Side-chain swaps in a minibinder against the acetyltransferase AaaT

The starting design was a 74-residue minibinder, modelled with its fifth strand lying alongside a strand of its target, the L-amino acid N-acetyltransferase AaaT from Gammaproteobacteria.

Target sequence: MRGDLEIYATRSEDIDDFYAALSSVVNEGRFLLMSEPPSLEQVRAFILANIENNSAQYVARIDGRLVGWADIVPSQRSTMTHGARLGMGIVCGHRRQGIGSALLSTALSHAWQTGLKRIELEVFADNEVAIHLYKTNGFNIEGTKRFARYSDEHYQDIVQMAQYRI

Starting design: MKLTITKLDDDLVEANLEKDGKKFYVKVYRDKDEDGDDRAVIQIFNSDGTIYAVKYRKSFKSIKEKIRLWDKKQ

Computed backbone of the complex, before any changes:
């Protein structure tokens, strides 16, 4: 059962809903590298900085409920500002419905339009769905960090992916 | 709010939109969802070319007709 999907550039009014969505995905412990959600104040600062800098950040809503996000935040190192890191997530129960592809293509379009030349991400090696999504959207694997995360009595590898327009 | 159709094809509508003193470019195209059902994708662009919003709706025909009716009323 699907409602109407809307994707738009994140606004300050979205901060609380974004915090709830991010926290829910982080607390699943399966998809994001974070082990615990950031504070609301850290999330507020992150969103407001991205608004000020016109960095790519988008939310997805279905019938008014925030169900996903994508952000592409440039490096702050002076010799690396042509590059950016992608972060994204989809709330449980809304995955595999094309929402991730829609968020990613929208955020990428913005990022390229603002002049970025390289976009990179990290993803758990066992997250085959996300890796497929990224490959379909032009990302290539650049390397693997073996045994990079320990959780629930086992290790996970982290895959580094990137795409670029030089 | 003023909407002016600039292109109208079987599977595509393009328009200029002015709302609240701001100008947007609108592109509406026919798409399929993951179940293979018809849908409209409504892309709304800021004047600088970045995406203001993307909306997904169940019927391209329905959205195309709404846009045609809106244009005629102006």
């Amino acid at each position: 059962m699907r409602g109407d999907l809307e994707i738009y550039a994140t606004r300050s009014e979205d901060i609380d809903d974004f915090y709830a969505a991010l926290s829910s995905v982080v607390n699943e412990g399966r998809f994001l590298l974070m082990s615990e959600p950031p504070s609301l104040e850290q999330v507020r600062a992150f969103i407001l900085a991205n608004i000020e800098n016109n960095s790519a950040q988008y939310v997805a809503r279905i019938d008014g409920r925030l169900v996903g996000w994508a952000d592409i935040v440039p490096s702050q190192r002076s010799t690396m500002t042509h590059g950016a890191r992608l972060g994204m997530g989809i709330v449980c129960g809304h995955r595999r419905q094309g929402i991730g592809s829609a968020l990613l293509s929208t955020a990428l379009s913005h990022a390229w339009q603002t002049g970025l030349k390289r976009i990179e991400l990290e993803v758990f090696a066992d997250n085959e769905v996300a890796i497929h999504l990224y490959k379909t959207n032009g990302f290539n694997i650049e390397g693997t960090k073996r045994f990079a995360r320990y959780s629930d009595e086992h290790y996970q590898d982290i895959v580094q992916m990137a795409q670029y327009r030089i | 709010m003023k909407l002016t159709i600039t292109k109208l094809d079987d599977d595509l509508v393009e328009a200029n939109l002015e709302k609240d003193g701001k100008k947007f470019y609108v592109k509406v195209y026919r798409d399929k969802d993951e179940d293979g059902d018809d849908r409209a994708v409504i892309q709304i662009f800021n004047s600088d070319g970045t995406i203001y919003a993307v909306k997904y709706r169940k019927s391209f025909k329905s959205i195309k007709e709404k846009i045609r009716l809106w244009d005629k009323k102006q």

All structures and changes in binding were predicted by computation, and none was confirmed by measurement.

Along that strand, binder Val54 and Tyr56 made backbone hydrogen bonds with target Ile7 and Leu5, and the tyrosine rested against target Leu5 and Ala102. Binder Ala53 touched target Tyr8, binder Lys55 lay against target Glu6, and binder Arg57 formed a salt bridge with target Asp4. In the preceding loop, binder Thr50 met target His110 and Gln113, and binder Ile51 met target Tyr58 and Thr106. From another loop, binder Glu34 reached target Arg2, Gln97 and Gly98.

Design 1. The binder with T50L, I51W and Y56I was predicted to bind far less avidly than the starting design. No reliable pose emerged, so the new contacts were unknown. Tryptophan may have been too bulky beside target Tyr58 and Thr106, or isoleucine a poor substitute for the ring against target Leu5, but the swaps could not be judged separately.

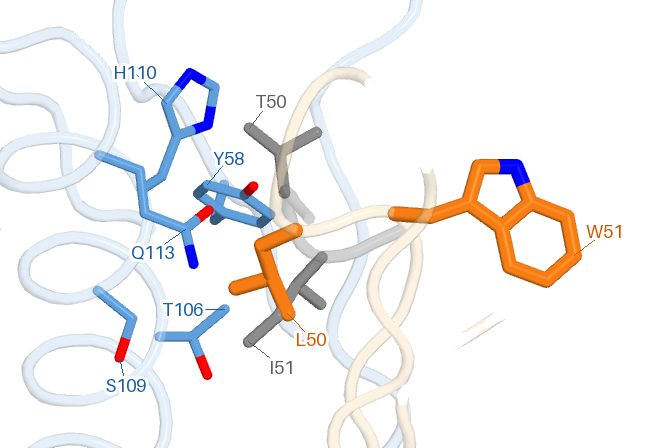
T50L and I51W near target Tyr58, Thr106, His110 and Gln113, with old side chains in gray, new ones in orange and target residues in blue. Each close-up shows one of several predicted models, with close polar atoms joined by dashes; the discussion ignores those that don't recur across predictions.

Design 2. When we introduced Y52D and D71E, what we saw was tighter predicted binding. Binder Tyr52 had only grazed target Tyr8 and Ala9, whereas Asp52 made a backbone hydrogen bond with that alanine, extending the strand pairing. Binder Arg57 also gained a salt bridge with target Glu6. Position 71, in the binder's helix, had no lasting contact before or after, so the longer pairing was a plausible but unproven explanation. Both swaps were carried forward.

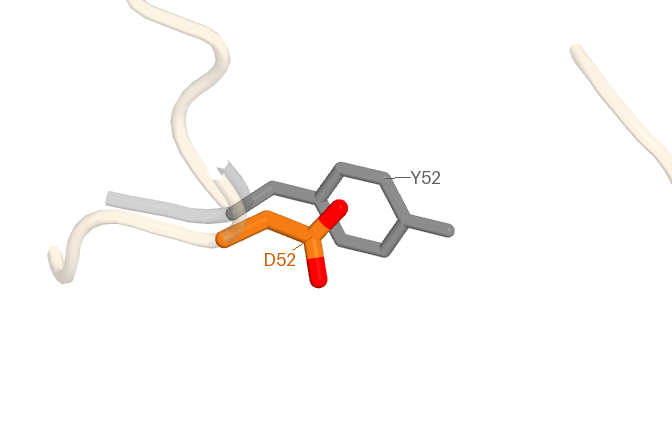
The Y52D swap, with no target residue near enough to be drawn.

Design 3. With Y25F, E34L and K55L, computed binding improved. Binder Leu34 lay against target Gln97 and binder Leu55 against target Glu6, as their predecessors had, while binder position 25 stayed out of the interface. Leucine can cover the carbon stretch of a polar side chain, but these unchanged contacts did not explain the gain. This became the best design so far.

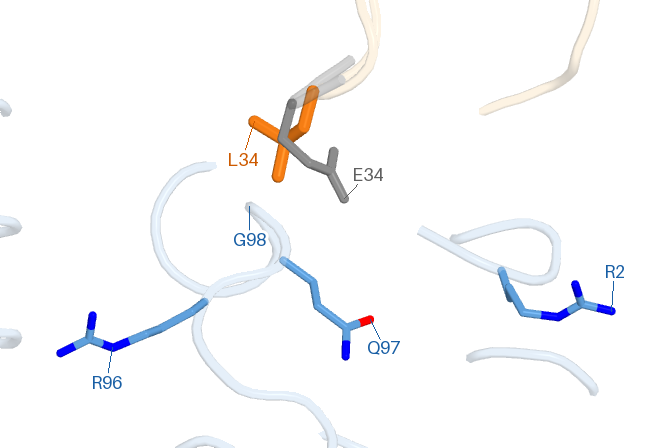
E34L beside target Arg2, Arg96, Gln97 and Gly98.

Design 4. For the D9T, S59N and K61D variant, the modelled interface bound better. These binder positions sat in the first strand, a loop and the helix, and none kept in contact with the target in either form. Any effect was presumably indirect, perhaps through the binder's fold or its charge distribution. All three swaps were kept.

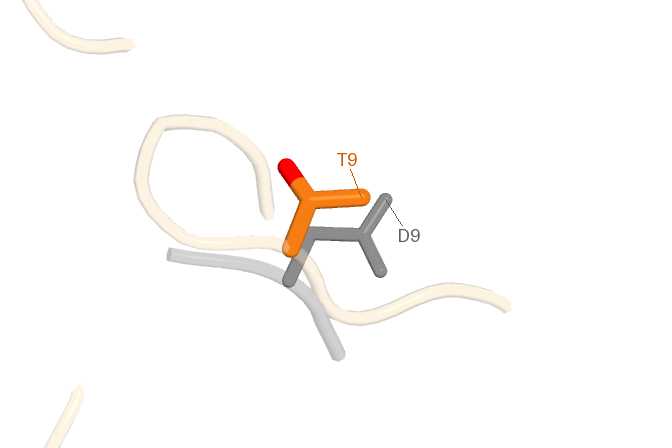
The D9T swap, with no target residue within drawing distance.

Design 5. The I51V, L55F and K58I variant was predicted to lose much of its affinity, and could not be placed with confidence. Previously, binder Ile51 had touched target Tyr58 and Thr106, binder Leu55 had covered target Glu6 and Tyr8, and binder Lys58 had brushed target Asp4. A rigid ring at 55 may have fitted less well than leucine, though the other swaps could have contributed. Design 4 remained the best design so far.

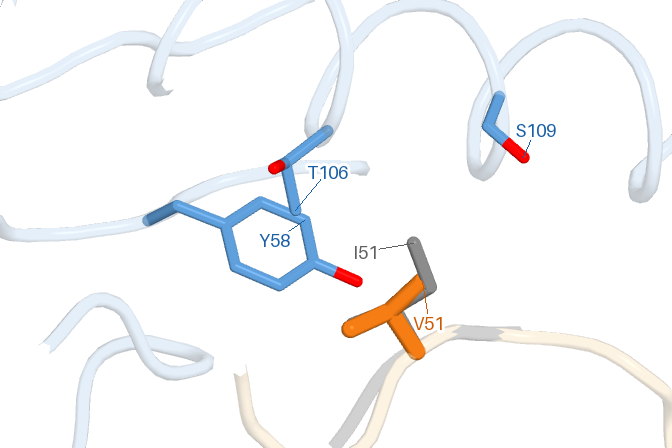
I51V beside target Tyr58, Thr106 and Ser109.

Design 6. Carrying L34T, G49Q and Y56N, the binder was expected to bind far worse than the best design so far. Its position on the target was uncertain, leaving only the old contacts as a guide. Binder Leu34 had leaned on target Gln97, and binder Gly49 had scarcely reached target Gln113. At 56, a short polar asparagine would probably have covered the nonpolar target Leu5 and Ala102 less well than tyrosine did.

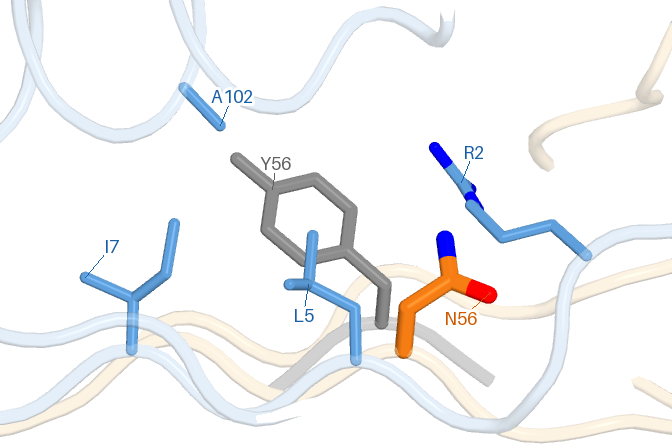
Y56N among target Arg2, Leu5, Ile7 and Ala102.

Design 7. The binder with G49I, T50I and Y56H was predicted to bind much less avidly, with no dependable pose. Glycine permits backbone turns that isoleucine resists, so the binder loop beside target His110 and Gln113 may have been strained. Histidine kept a ring at 56, but offered target Leu5 and Ala102 a smaller, more polar one. Either change could have mattered.

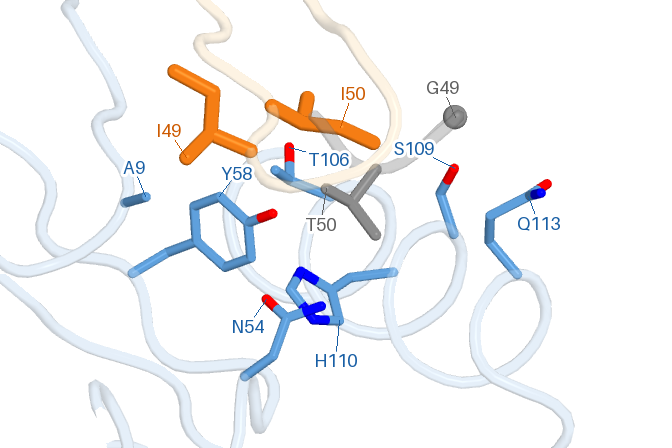
T50I and G49I laid onto the earlier design's pose, near target Asn54, Tyr58, His110 and Gln113.

Design 8. When we introduced T50I, L69E and K73E, predicted binding stayed about steady. Binder Ile50 met target His110 and Gln113 as the similarly branched threonine had, and the two helix positions remained off the interface. Binder Asp48 lost a hydrogen bond to target Asn54, and binder Ile51 its packing against target Tyr58, at no evident net cost. This suggested that T50I alone did not account for design 7. The swaps were not kept.

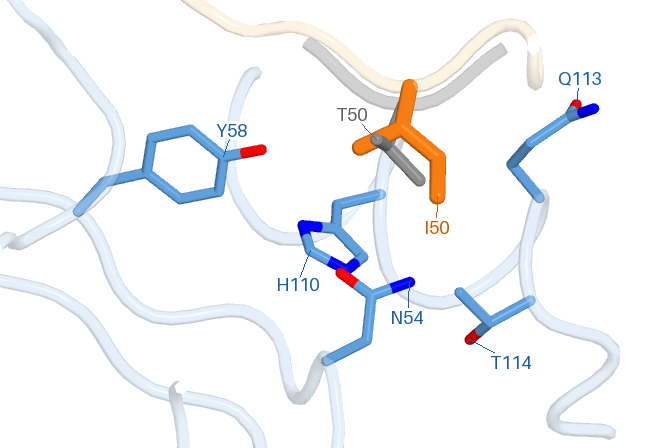
T50I beside target Asn54, Tyr58, His110, Gln113 and Thr114.

Design 9. With I51D, A53S, V54H and L55F, computed binding worsened sharply, and no convincing complex formed. The first three swaps put charged or polar groups where nonpolar binder residues had met target Tyr58, Thr106, Tyr8 and Ile7. Burying such groups is costly unless they find partners, which may have been the trouble. Phenylalanine also returned at 55, opposite target Glu6 and Tyr8, so no single swap could be blamed.

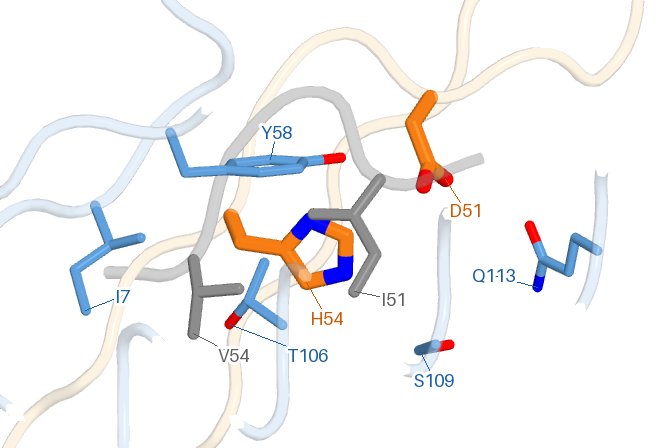
V54H and I51D near target Ile7, Tyr58, Thr106 and Ser109.

Design 10. For the L34F, G49S, V54A and Y56S variant, the interface was predicted to bind far worse, and its geometry was unresolved. Binder Val54 and Tyr56 had paired with target Ile7 and Leu5. Alanine and serine can make the same backbone bonds, but they favor strands less and bury less surface, which may have loosened the pairing. The loop swaps near target Gln97 and Gln113 may have added to the loss.

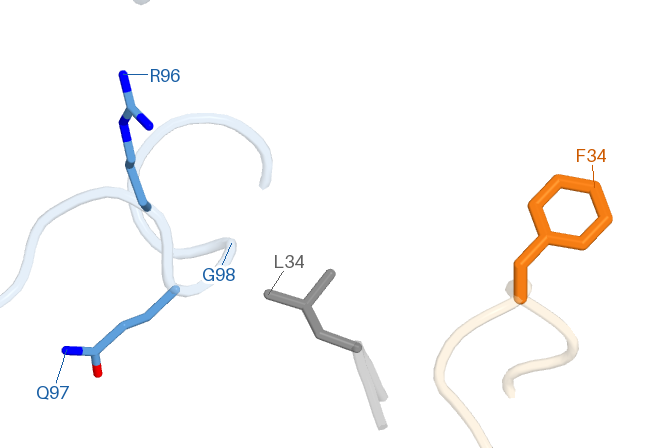
L34F laid onto the earlier design's pose, beside target Arg96, Gln97 and Gly98.

Design 11. The I51M, L55G and K58S variant lost a great deal of predicted affinity. Binder Met51 kept the backbone bond to target Tyr58 but packed only against target Thr106. Binder Gly55 merely skimmed target Leu5 and Glu6, where leucine had covered Glu6 and Tyr8, and binder Ser58 had no steady contact. Binder Val54 gained packing against target Ile7, but binder Arg57 lost its packing against target Glu6, and binder Asp48 its bond to target Asn54. A bare, flexible glycine in mid-strand seemed the likeliest cause, though it was not tested alone.

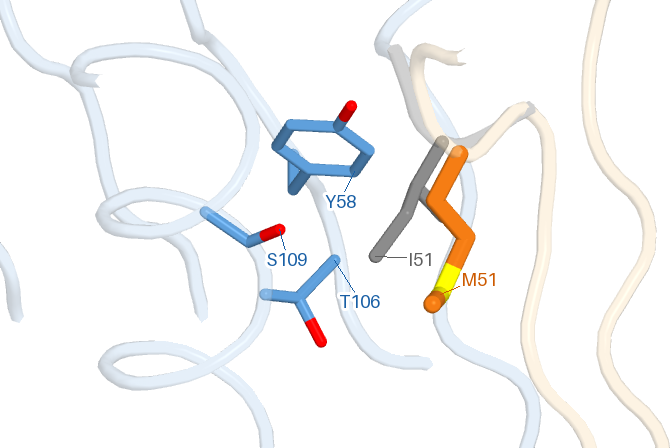
I51M beside target Tyr58, Thr106 and Ser109.

Design 12. Carrying L34E, D48N, I51A and S62K, the binder was predicted to bind better than design 4. The restored binder Glu34 still lay against target Gln97 and added a hydrogen bond to the backbone of target Gly98, which a leucine side chain cannot make. Binder Asn48 gave up the bonds to target Asn54 and Gln113, binder Ala51 kept only its backbone bond to target Tyr58, and binder position 62 stayed off the interface. Those lost contacts were apparently dispensable here, although the source of the gain was not isolated. All four swaps were carried forward.

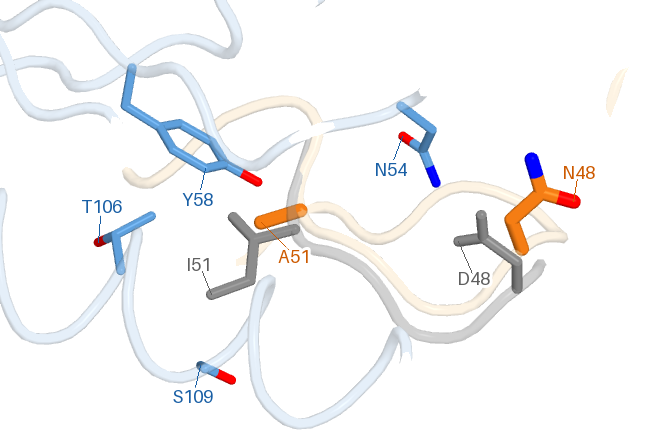
I51A and D48N near target Asn54, Tyr58, Thr106 and Ser109.

Design 13. The binder with E34I, N48T, A51G and L55Q was expected to bind far less avidly than design 12, and found no clear placement. Isoleucine at 34 could not reproduce glutamate's bond to target Gly98, glycine at 51 may have slackened the loop, and glutamine at 55 offered target Tyr8 a more polar neighbor. Binder Asn48 had had little contact to lose.

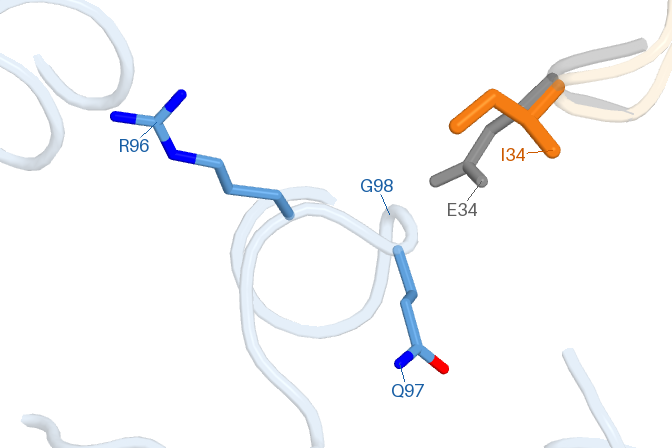
E34I laid onto the earlier design's pose, beside target Arg96, Gln97 and Gly98.

Design 14. When we introduced E34Y, A53T and Y56Q, we saw much looser modelled binding and a different pose. Binder Tyr34 touched target Gln97 without bonding to Gly98, and binder Thr53 lost alanine's contact with target Tyr8. Binder Gln56 still touched target Leu5 and found a hydrogen bond to target Arg2, but lost the backbone pairing with Leu5 and the contact with Ala102. The new polar bond apparently did not make up for a disturbed strand.

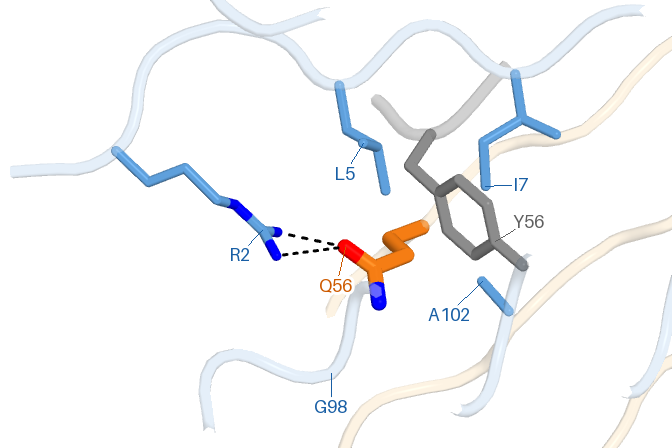
Y56Q among target Arg2, Leu5, Ile7, Gly98 and Ala102.

Design 15. With A53G and V54L, predicted binding worsened greatly, leaving no trustworthy pose. Glycine removed the methyl group that had met target Tyr8, and leucine replaced the beta-branched valine paired with target Ile7. Both swaps tend to make a strand less favorable, so these modest changes may have unsettled the middle of the pairing.

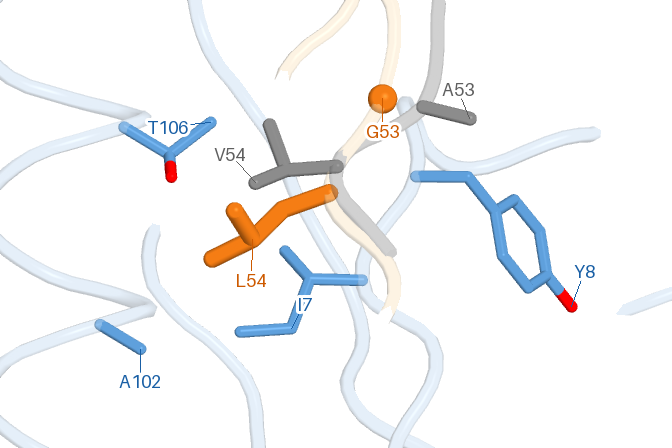
V54L and A53G near target Ile7, Tyr8, Ala102 and Thr106.

Design 16. For the E34F, R39E and R57N variant, the computed interface bound far worse and had no well-defined arrangement. Binder Arg57 had formed salt bridges with target Asp4 and Glu6, which a short, neutral asparagine could not replace. Phenylalanine at 34 also lacked a group to bond with target Gly98. Binder Arg39, on the fourth strand, had made no steady contact, though reversing its charge could have acted indirectly.

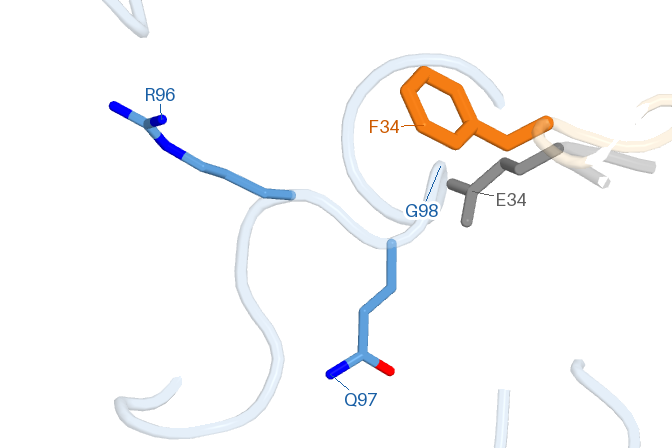
E34F laid onto the earlier design's pose, beside target Arg96, Gln97 and Gly98.

Design 17. The E34R and R57G variant was predicted to suffer a large loss of affinity, and its pose was uncertain. Glycine removed the binder's positive charge and packing at target Asp4 and Glu6. Arginine at 34 replaced the hydrogen-bond acceptor facing target Gly98 with a donor. Either could have weakened the interface.

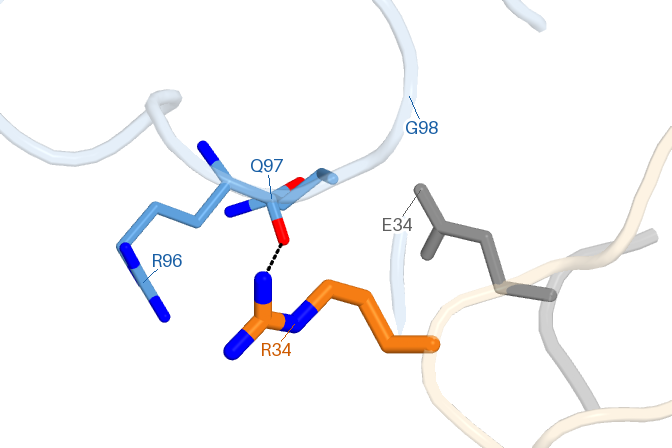
E34R beside target Arg96, Gln97 and Gly98.

Design 18. Carrying L55I and R57Q, the binder was expected to bind far worse than the best design so far, again without a reliable pose. This time binder Glu34 was untouched, which strengthened the inference that target Asp4 and Glu6 needed a positive partner at 57. Still, isoleucine branches closer to the backbone than leucine and may itself have fitted poorly over target Glu6 and Tyr8.

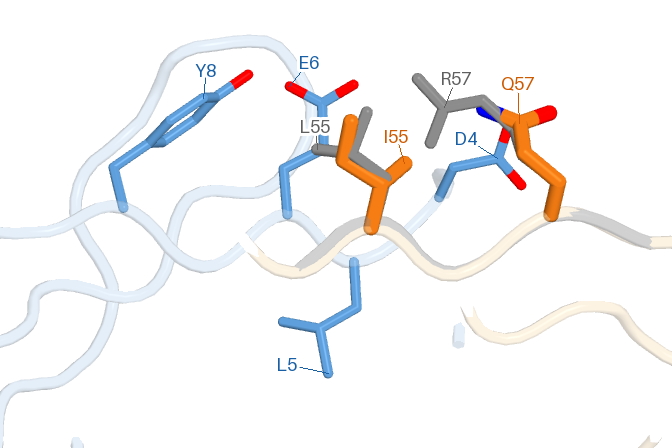
R57Q and L55I laid onto the earlier design's pose, near target Asp4, Leu5, Glu6 and Tyr8.

The best design overall was design 12, with a confidently modelled interface and far better predicted binding than the start. It carried D9T, Y25F, D48N, I51A, Y52D, K55L, S59N, K61D, S62K and D71E, with position 34 back at glutamate.

Final design: MKLTITKLTDDLVEANLEKDGKKFFVKVYRDKDEDGDDRAVIQIFNSNGTADAVLYRKNFDKIKEKIRLWEKKQ

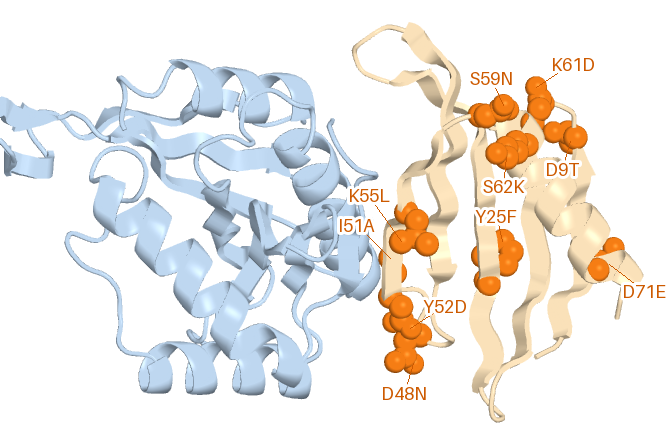
The whole final complex, with the target in pale blue, the binder in pale orange and side chains that differ from the start as orange spheres.

What the predictions favored was a binder strand paired through the backbone at 52, 54 and 56 with target Ala9, Ile7 and Leu5. Along it, they favored aspartate at 52, a small alanine at 53 against target Tyr8, valine at 54, and leucine at 55 over target Glu6 and Tyr8. Next came tyrosine at 56 against target Leu5 and Ala102, and a positive arginine at 57 for target Asp4 and Glu6. In the binder's loops, the preferred residues were glutamate at 34 for target Gly98, though leucine was workable, glycine at 49, threonine or isoleucine at 50 against target His110 and Gln113, and alanine at 51, where the backbone bond to target Tyr58 seemed sufficient.

The predictions argued against putting glycine into the paired strand, removing the charge at binder position 57, or replacing binder Gly49, Ala53, Val54 or Tyr56. Every design that did so fared far worse, but because swaps always came in groups, each of these preferences remained an inference.